Researcher: The target is a lipoprotein from Bacteroidota: MNNINKTIMFFLSFVLFSCNENLSLNEKDVIKYDYLKPFLISNKTDFEGKHNIDTEDFEFSYEVVNTKRVLNEIDEKAKRESWHKRNLNTNTISYSKEIEIFKSELSLVVVNIKILENDNRIYFEIK

The starting minibinder is: DKFSLTLLSLDIEYRPLPDGNRLYTFTFRVRDQDGRVHVLEHDKVVPPSATDDDILDMAAFLEQEVRRYQLKRWRREQAAQ

Modeller: All structures and binding outcomes here are computed predictions, with no measurement behind them.

Researcher: Were the binder to carry Y69F, how would it fare against the starting design, our first parent?

Modeller: Likely on par, so the parent stays. This helix position loses its hydrogen bond to target Glu105 along with the hydroxyl, but the ring still rests against Phe102 and Glu105 and now meets Ser107, which may compensate.

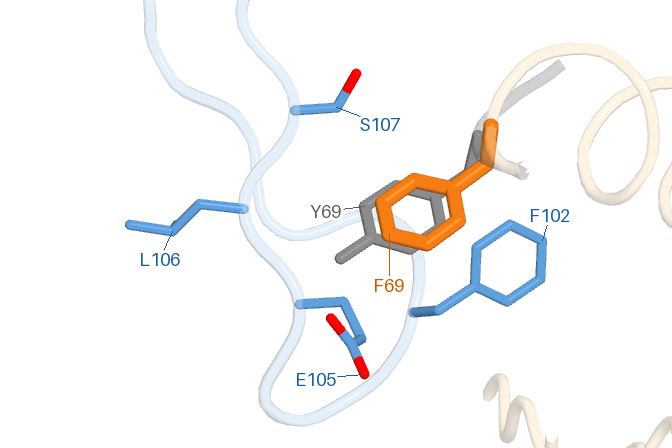
Y69F is shown with the old side chain gray, the new one orange, and target Phe102, Glu105 and Ser107 blue. These views use one predicted model apiece and draw its polar contacts as dashes; only those that persist from model to model count as bonds in the text.

Researcher: Do L40V, E41D, E65M and R68E leave binding better or worse?

Modeller: Worse, by prediction, with no reliable placement of the binder. In the parent, which stays, strand residues Leu40 and Glu41 meet target Phe102 and Lys103, while helix residues Glu65 and Arg68 reach target Tyr33 and Glu56. Reversing the charge beside Glu56 may cause repulsion, but no edit is isolated.

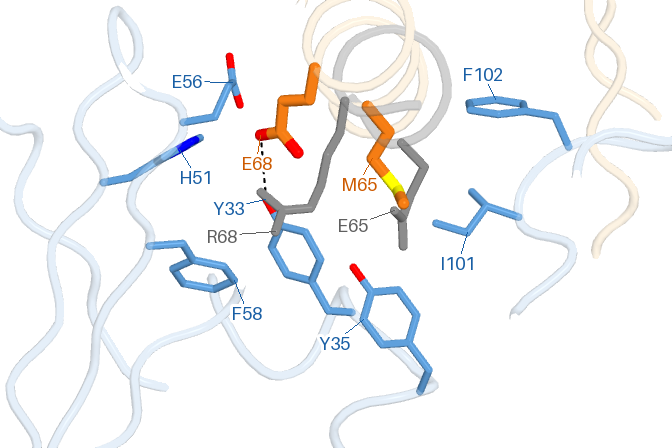
R68E and E65M are shown with target Tyr33, Glu56 and Phe102.

Researcher: Is the interaction likely to be reinforced by V39T?

Modeller: No, it is predicted to stay as is. Neither side chain at this strand position holds a target contact, and the parent is kept.

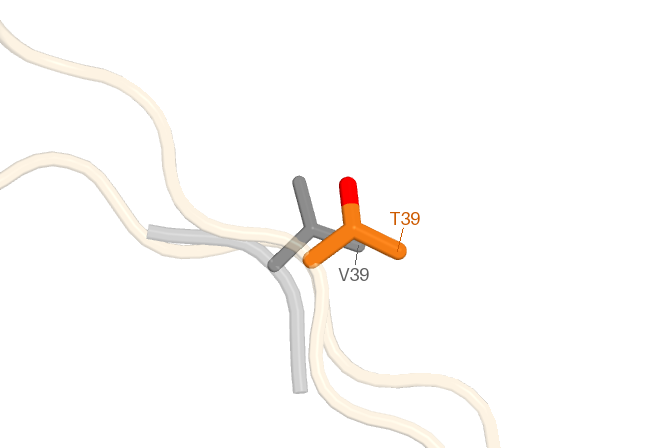
V39T is shown, with no target residue close enough to draw.

Researcher: How would the binder fare with L10V, Q64R, E65L and Q70F?

Modeller: It is predicted to do better, and becomes the parent. Leu65 keeps the helix against target Tyr33 and Phe102, plausibly suiting those rings better than a charged glutamate. Val10 on the strand gives up target Phe10, Arg64 only grazes the target, and Phe70 makes no lasting contact. Elsewhere, binder Phe28 reaches target Phe102, and binder Lys72 trades backbone hydrogen bonds for a salt bridge to target Asp57. The credit belongs to the group.

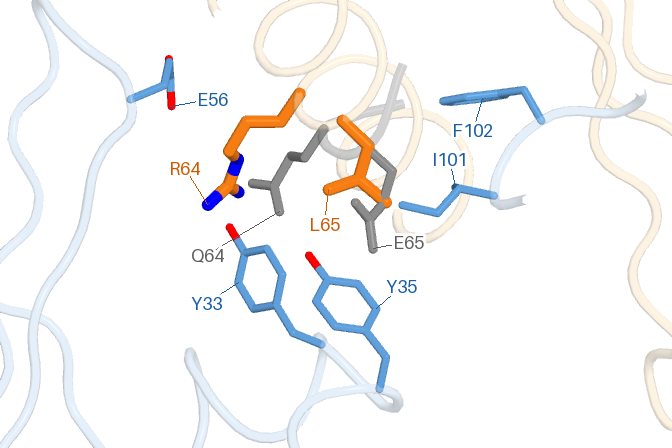
E65L and Q64R are shown with target Tyr33, Glu56 and Phe102.

Researcher: Tell me whether D34H, L65E and V66A leave the binder gripping the target more or less tightly than the parent.

Modeller: Less tightly in the prediction, so they are dropped. Loop residue His34 stays off the target, and Ala66 still touches target Phe102. Glu65 returns a charge to target Tyr33, Ile101 and Phe102, where shedding its water may be costly, though the other edits could contribute.

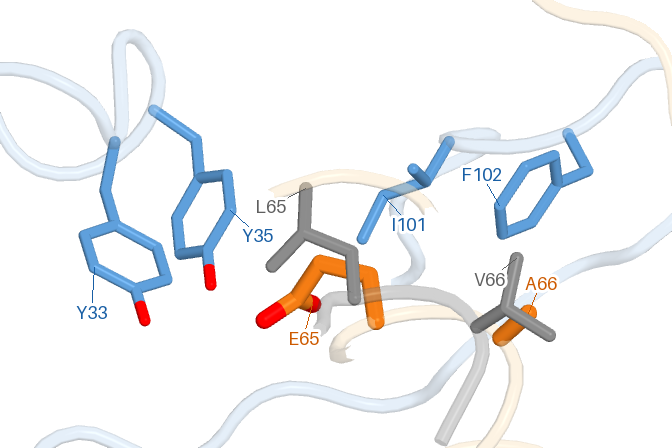
L65E and V66A are shown with target Tyr33, Ile101 and Phe102.

Researcher: Would E13R reinforce the interaction?

Modeller: No, predicted binding is about equal, and the parent stays. Strand residue Glu13 lies against target Lys6 and arginine loses that contact, apparently at little cost.

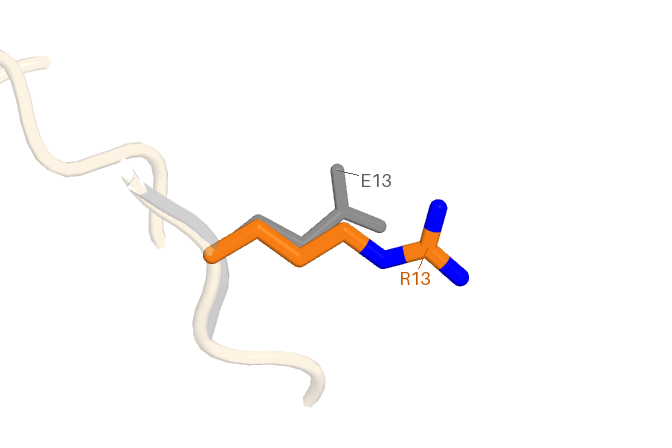
E13R is shown with the old binder laid onto the new pose and no target residue near enough to draw.

Researcher: How would a variant carrying F61Y compare with the parent?

Modeller: It is expected to fare worse. On the helix, Phe61 sits against target Lys32 and Tyr33, whereas tyrosine keeps only Lys32. The added hydroxyl may fit poorly there, and Phe61 stays.

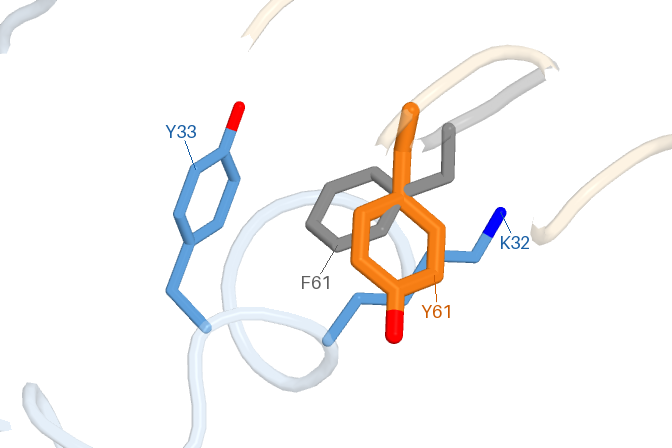
F61Y is shown with target Lys32 and Tyr33.

Researcher: Tell me whether L7F, L8M, D43N and L65F improve or weaken binding.

Modeller: Predicted binding is far worse, so none is kept. Neutral Asn43 loses the strand's salt bridge from Asp43 to target Lys103. Phe65 adds target Tyr35 to Tyr33 and Phe102, while Phe7 and Met8 hold no contact. The lost charge pair or the bulkier ring could be responsible.

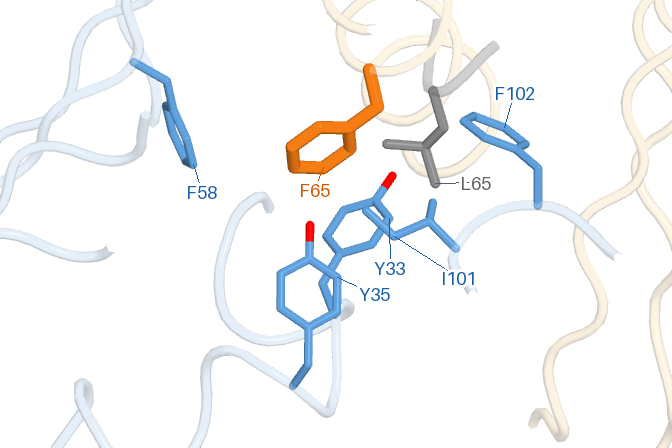
L65F is shown with target Tyr33, Tyr35 and Phe102.

Researcher: Is R67S likely to strengthen the interaction?

Modeller: No, it is predicted to undermine it, and Arg67 stays. That helix arginine forms a salt bridge with target Glu56, which short, neutral serine cannot replace; it merely brushes target Leu12. Binder Leu71 also loses target Thr55.

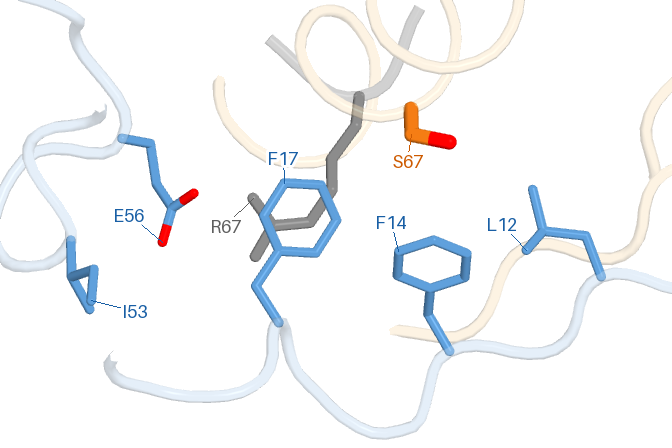
R67S is shown with target Leu12, Phe14 and Glu56.

Researcher: Were the binder to carry R68F, how would it fare?

Modeller: Likely worse than the parent, which is retained. Arg68 lies along target Glu56 and hydrogen bonds to its backbone. Phenylalanine touches target Glu56 and Lys127, but its ring cannot donate that bond, suggesting that packing alone is not enough here.

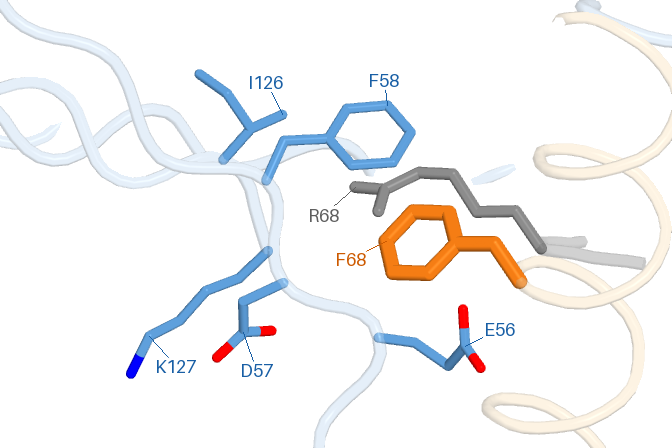
R68F is shown with target Glu56, Phe58 and Lys127.

Researcher: Does P16D leave binding better or worse?

Modeller: Worse, as modelled, so proline stays. Pro16 on the first strand only skims target Asn3, and aspartate has no stable partner. The contacts do not explain the drop.

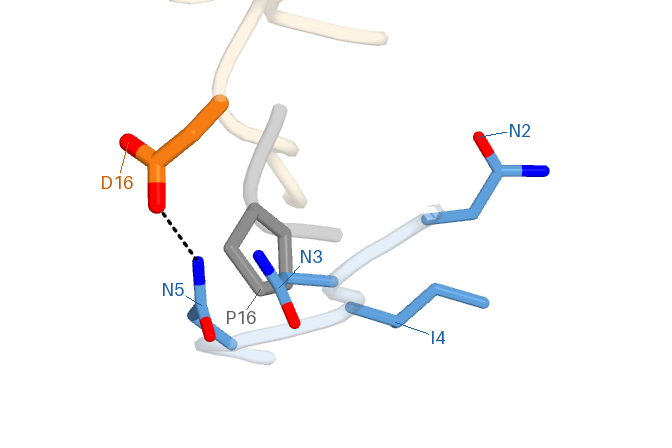
P16D is shown with target Asn2, Asn3 and Ile4.

Researcher: Would E13R, R15E, L40I and V66I reinforce the interaction?

Modeller: No, the prediction is far worse, with no dependable binding arrangement, and the parent stands. Its Leu40 and Val66 both touch target Phe102, so isoleucines might fit that ring poorly. The charge reversals on the first strand, where Glu13 meets target Lys6, could also matter.

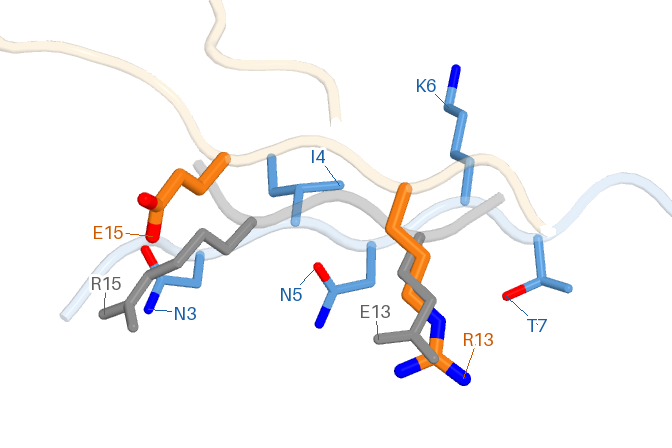
E13R and R15E are shown with target Ile4, Asn5 and Lys6.

Researcher: How would the helix edits F61V, L62H and R67Y fare together?

Modeller: Likely worse, and they are left behind. Val61 retains target Lys32 and Tyr33, but Tyr67 touches target Glu56 without the salt bridge. His62 gains a hydrogen bond to the backbone of target Ile101 as binder His42 loses its own, so the histidines may compete. Binder Phe28 and His42 also lose target Phe102.

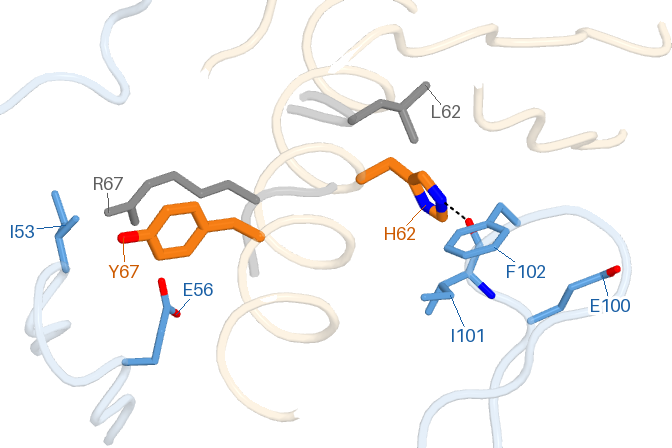
R67Y and L62H are shown with target Glu56, Ile101 and Phe102.

Researcher: Is binding better or worse with D53A?

Modeller: Better, by prediction, and this variant becomes the parent. Neither residue has a persistent target contact, so the contacts offer no explanation. Alanine generally favors a helix more than aspartate does, and may steady this one.

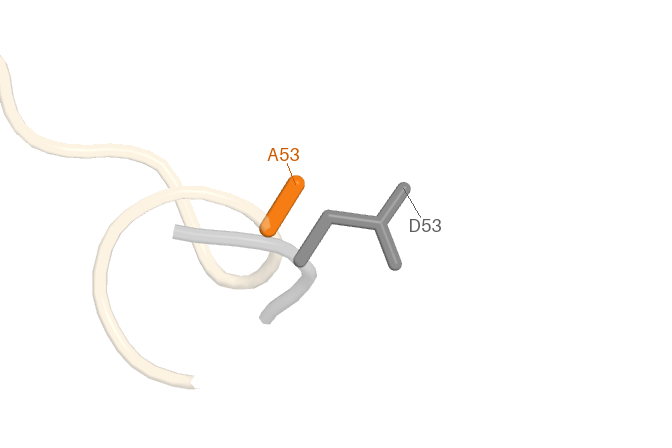
D53A is shown, with no target residue close enough to draw.

Researcher: Are R15Y, F61E and R68D likely to reinforce the interaction?

Modeller: No, they are predicted to undermine it severely, leaving no trustworthy pose, and are discarded. In the parent, Arg15 touches target Asn2, Phe61 covers target Lys32 and Tyr33, and Arg68 bonds to the target backbone at Glu56, Ile126 and Lys127. Acidic replacements supply neither the ring nor the hydrogen bond donors, which may explain the loss.

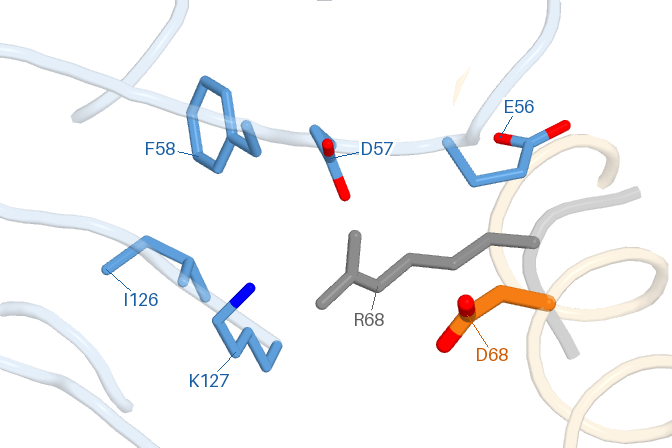
R68D is shown with target Glu56, Ile126 and Lys127.

Researcher: Were the binder to carry M58E, V66A and Y69F, how would it compare?

Modeller: It is predicted to do better, and takes over as parent. Tyr69 hydrogen bonds to target Glu105, whereas Phe69 settles among target Tyr35, Ile99, Ile101, Phe102 and Ser107. Ala66 still meets target Phe102, and binder Glu58 makes no steady contact. Y69F alone is neutral in the starting design, and V66A appears in an earlier losing variant, so context seems to matter. Perhaps the smaller Ala66, alongside Leu65, lets the ring enter this largely hydrophobic patch.

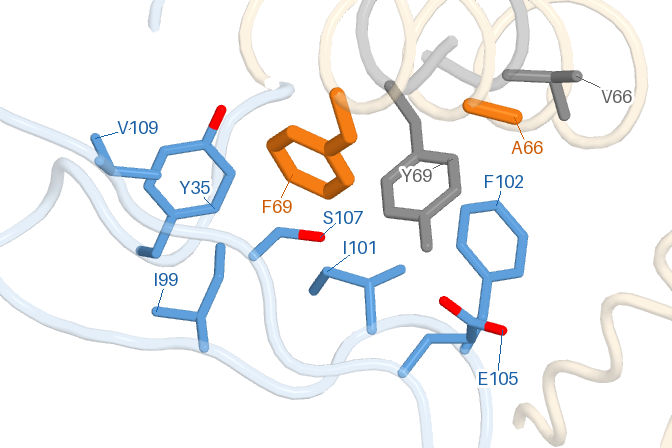
Y69F and V66A are shown with target Tyr35, Ile99, Ile101 and Phe102.

Researcher: Does A60V leave binding better or worse?

Modeller: Neither; computed binding looks about equal, and Ala60 stays. Valine on the helix reaches target Leu12, but binder Leu71 loses target Thr55, possibly cancelling the gain.

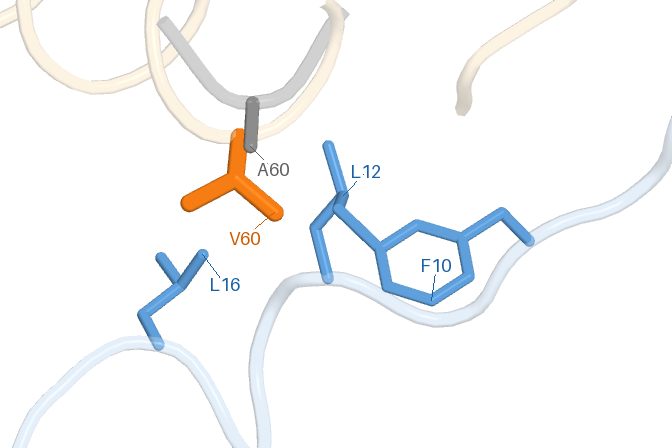
A60V is shown with target Phe10, Leu12 and Leu16.

Researcher: Would Y14F, R67H, R68I and F69Y strengthen the interaction?

Modeller: No, it is predicted to be far weaker, and the parent holds. Ile68 cannot make arginine's bonds to the target backbone, and Tyr69 leaves the hydrophobic patch to bond with target Glu105. Binder Phe14 gains target Lys6, and binder His67 gains target Phe14 and Phe17, apparently without making up the difference.

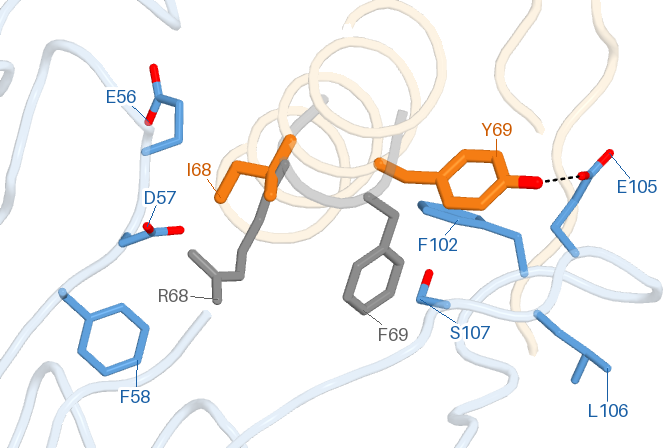
F69Y and R68I are shown with target Glu56, Phe102 and Glu105.

Researcher: How would the binder fare with P16V, E63Q, L65E and F69H?

Modeller: Far worse in the prediction, so none carries forward. The pose shifts, with His69 leaving the hydrophobic patch to hydrogen bond with target Glu105 and Ser107. Glu65 bonds to target Tyr33 but loses Tyr35, while Val16 and Gln63 hold no contact. The new polar bonds seem a poor exchange for nonpolar packing, though no edit is isolated.

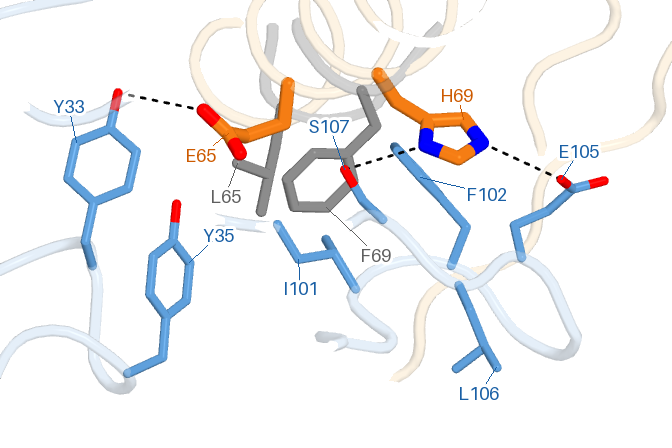
F69H and L65E are shown with target Tyr33, Tyr35, Glu105 and Ser107.

Researcher: Which design is best overall?

Modeller: The one carrying L10V, D53A, M58E, Q64R, E65L, V66A, Y69F and Q70F. It is predicted to bind far better than the start, with a confidently modelled interface: DKFSLTLLSVDIEYRPLPDGNRLYTFTFRVRDQDGRVHVLEHDKVVPPSATDADILDEAAFLERLARRFFLKRWRREQAAQ

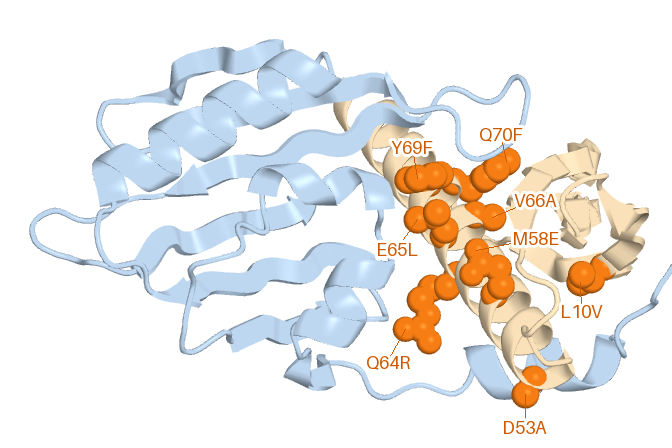
The final complex is shown with the target pale blue, the binder pale orange, and side chains that differ from the start as orange spheres.

Researcher: What does this target want from a binder?

Modeller: The predictions favor nonpolar side chains over target Tyr33, Tyr35, Ile99, Ile101 and Phe102. The binder supplies Phe61, Leu65 and Phe69, with Phe28, Leu40, Leu62 and a small Ala66 gathered around target Phe102. The support for Leu65, Ala66 and Phe69 comes from combined edits.

Around that patch, they favor matched polar partners. Binder Glu41 and Asp43 pair with target Lys103, while binder Glu41 and His42 bond to the target backbone. On the helix, Arg68 donates hydrogen bonds to the backbone at target Glu56, Ile126 and Lys127, and binder Lys72 and Arg73 pair with target Asp57 and Glu105. Arginine is preferred to serine at binder position 67, and alanine to aspartate at 53, away from the interface.

They disfavor replacing binder Arg68, adding a hydroxyl to Phe61 or putting aspartate at 16. Variants that neutralize Asp43, return a charge to 65 or make the settled Phe69 polar also fare worse in the predictions, even when they gain new contacts.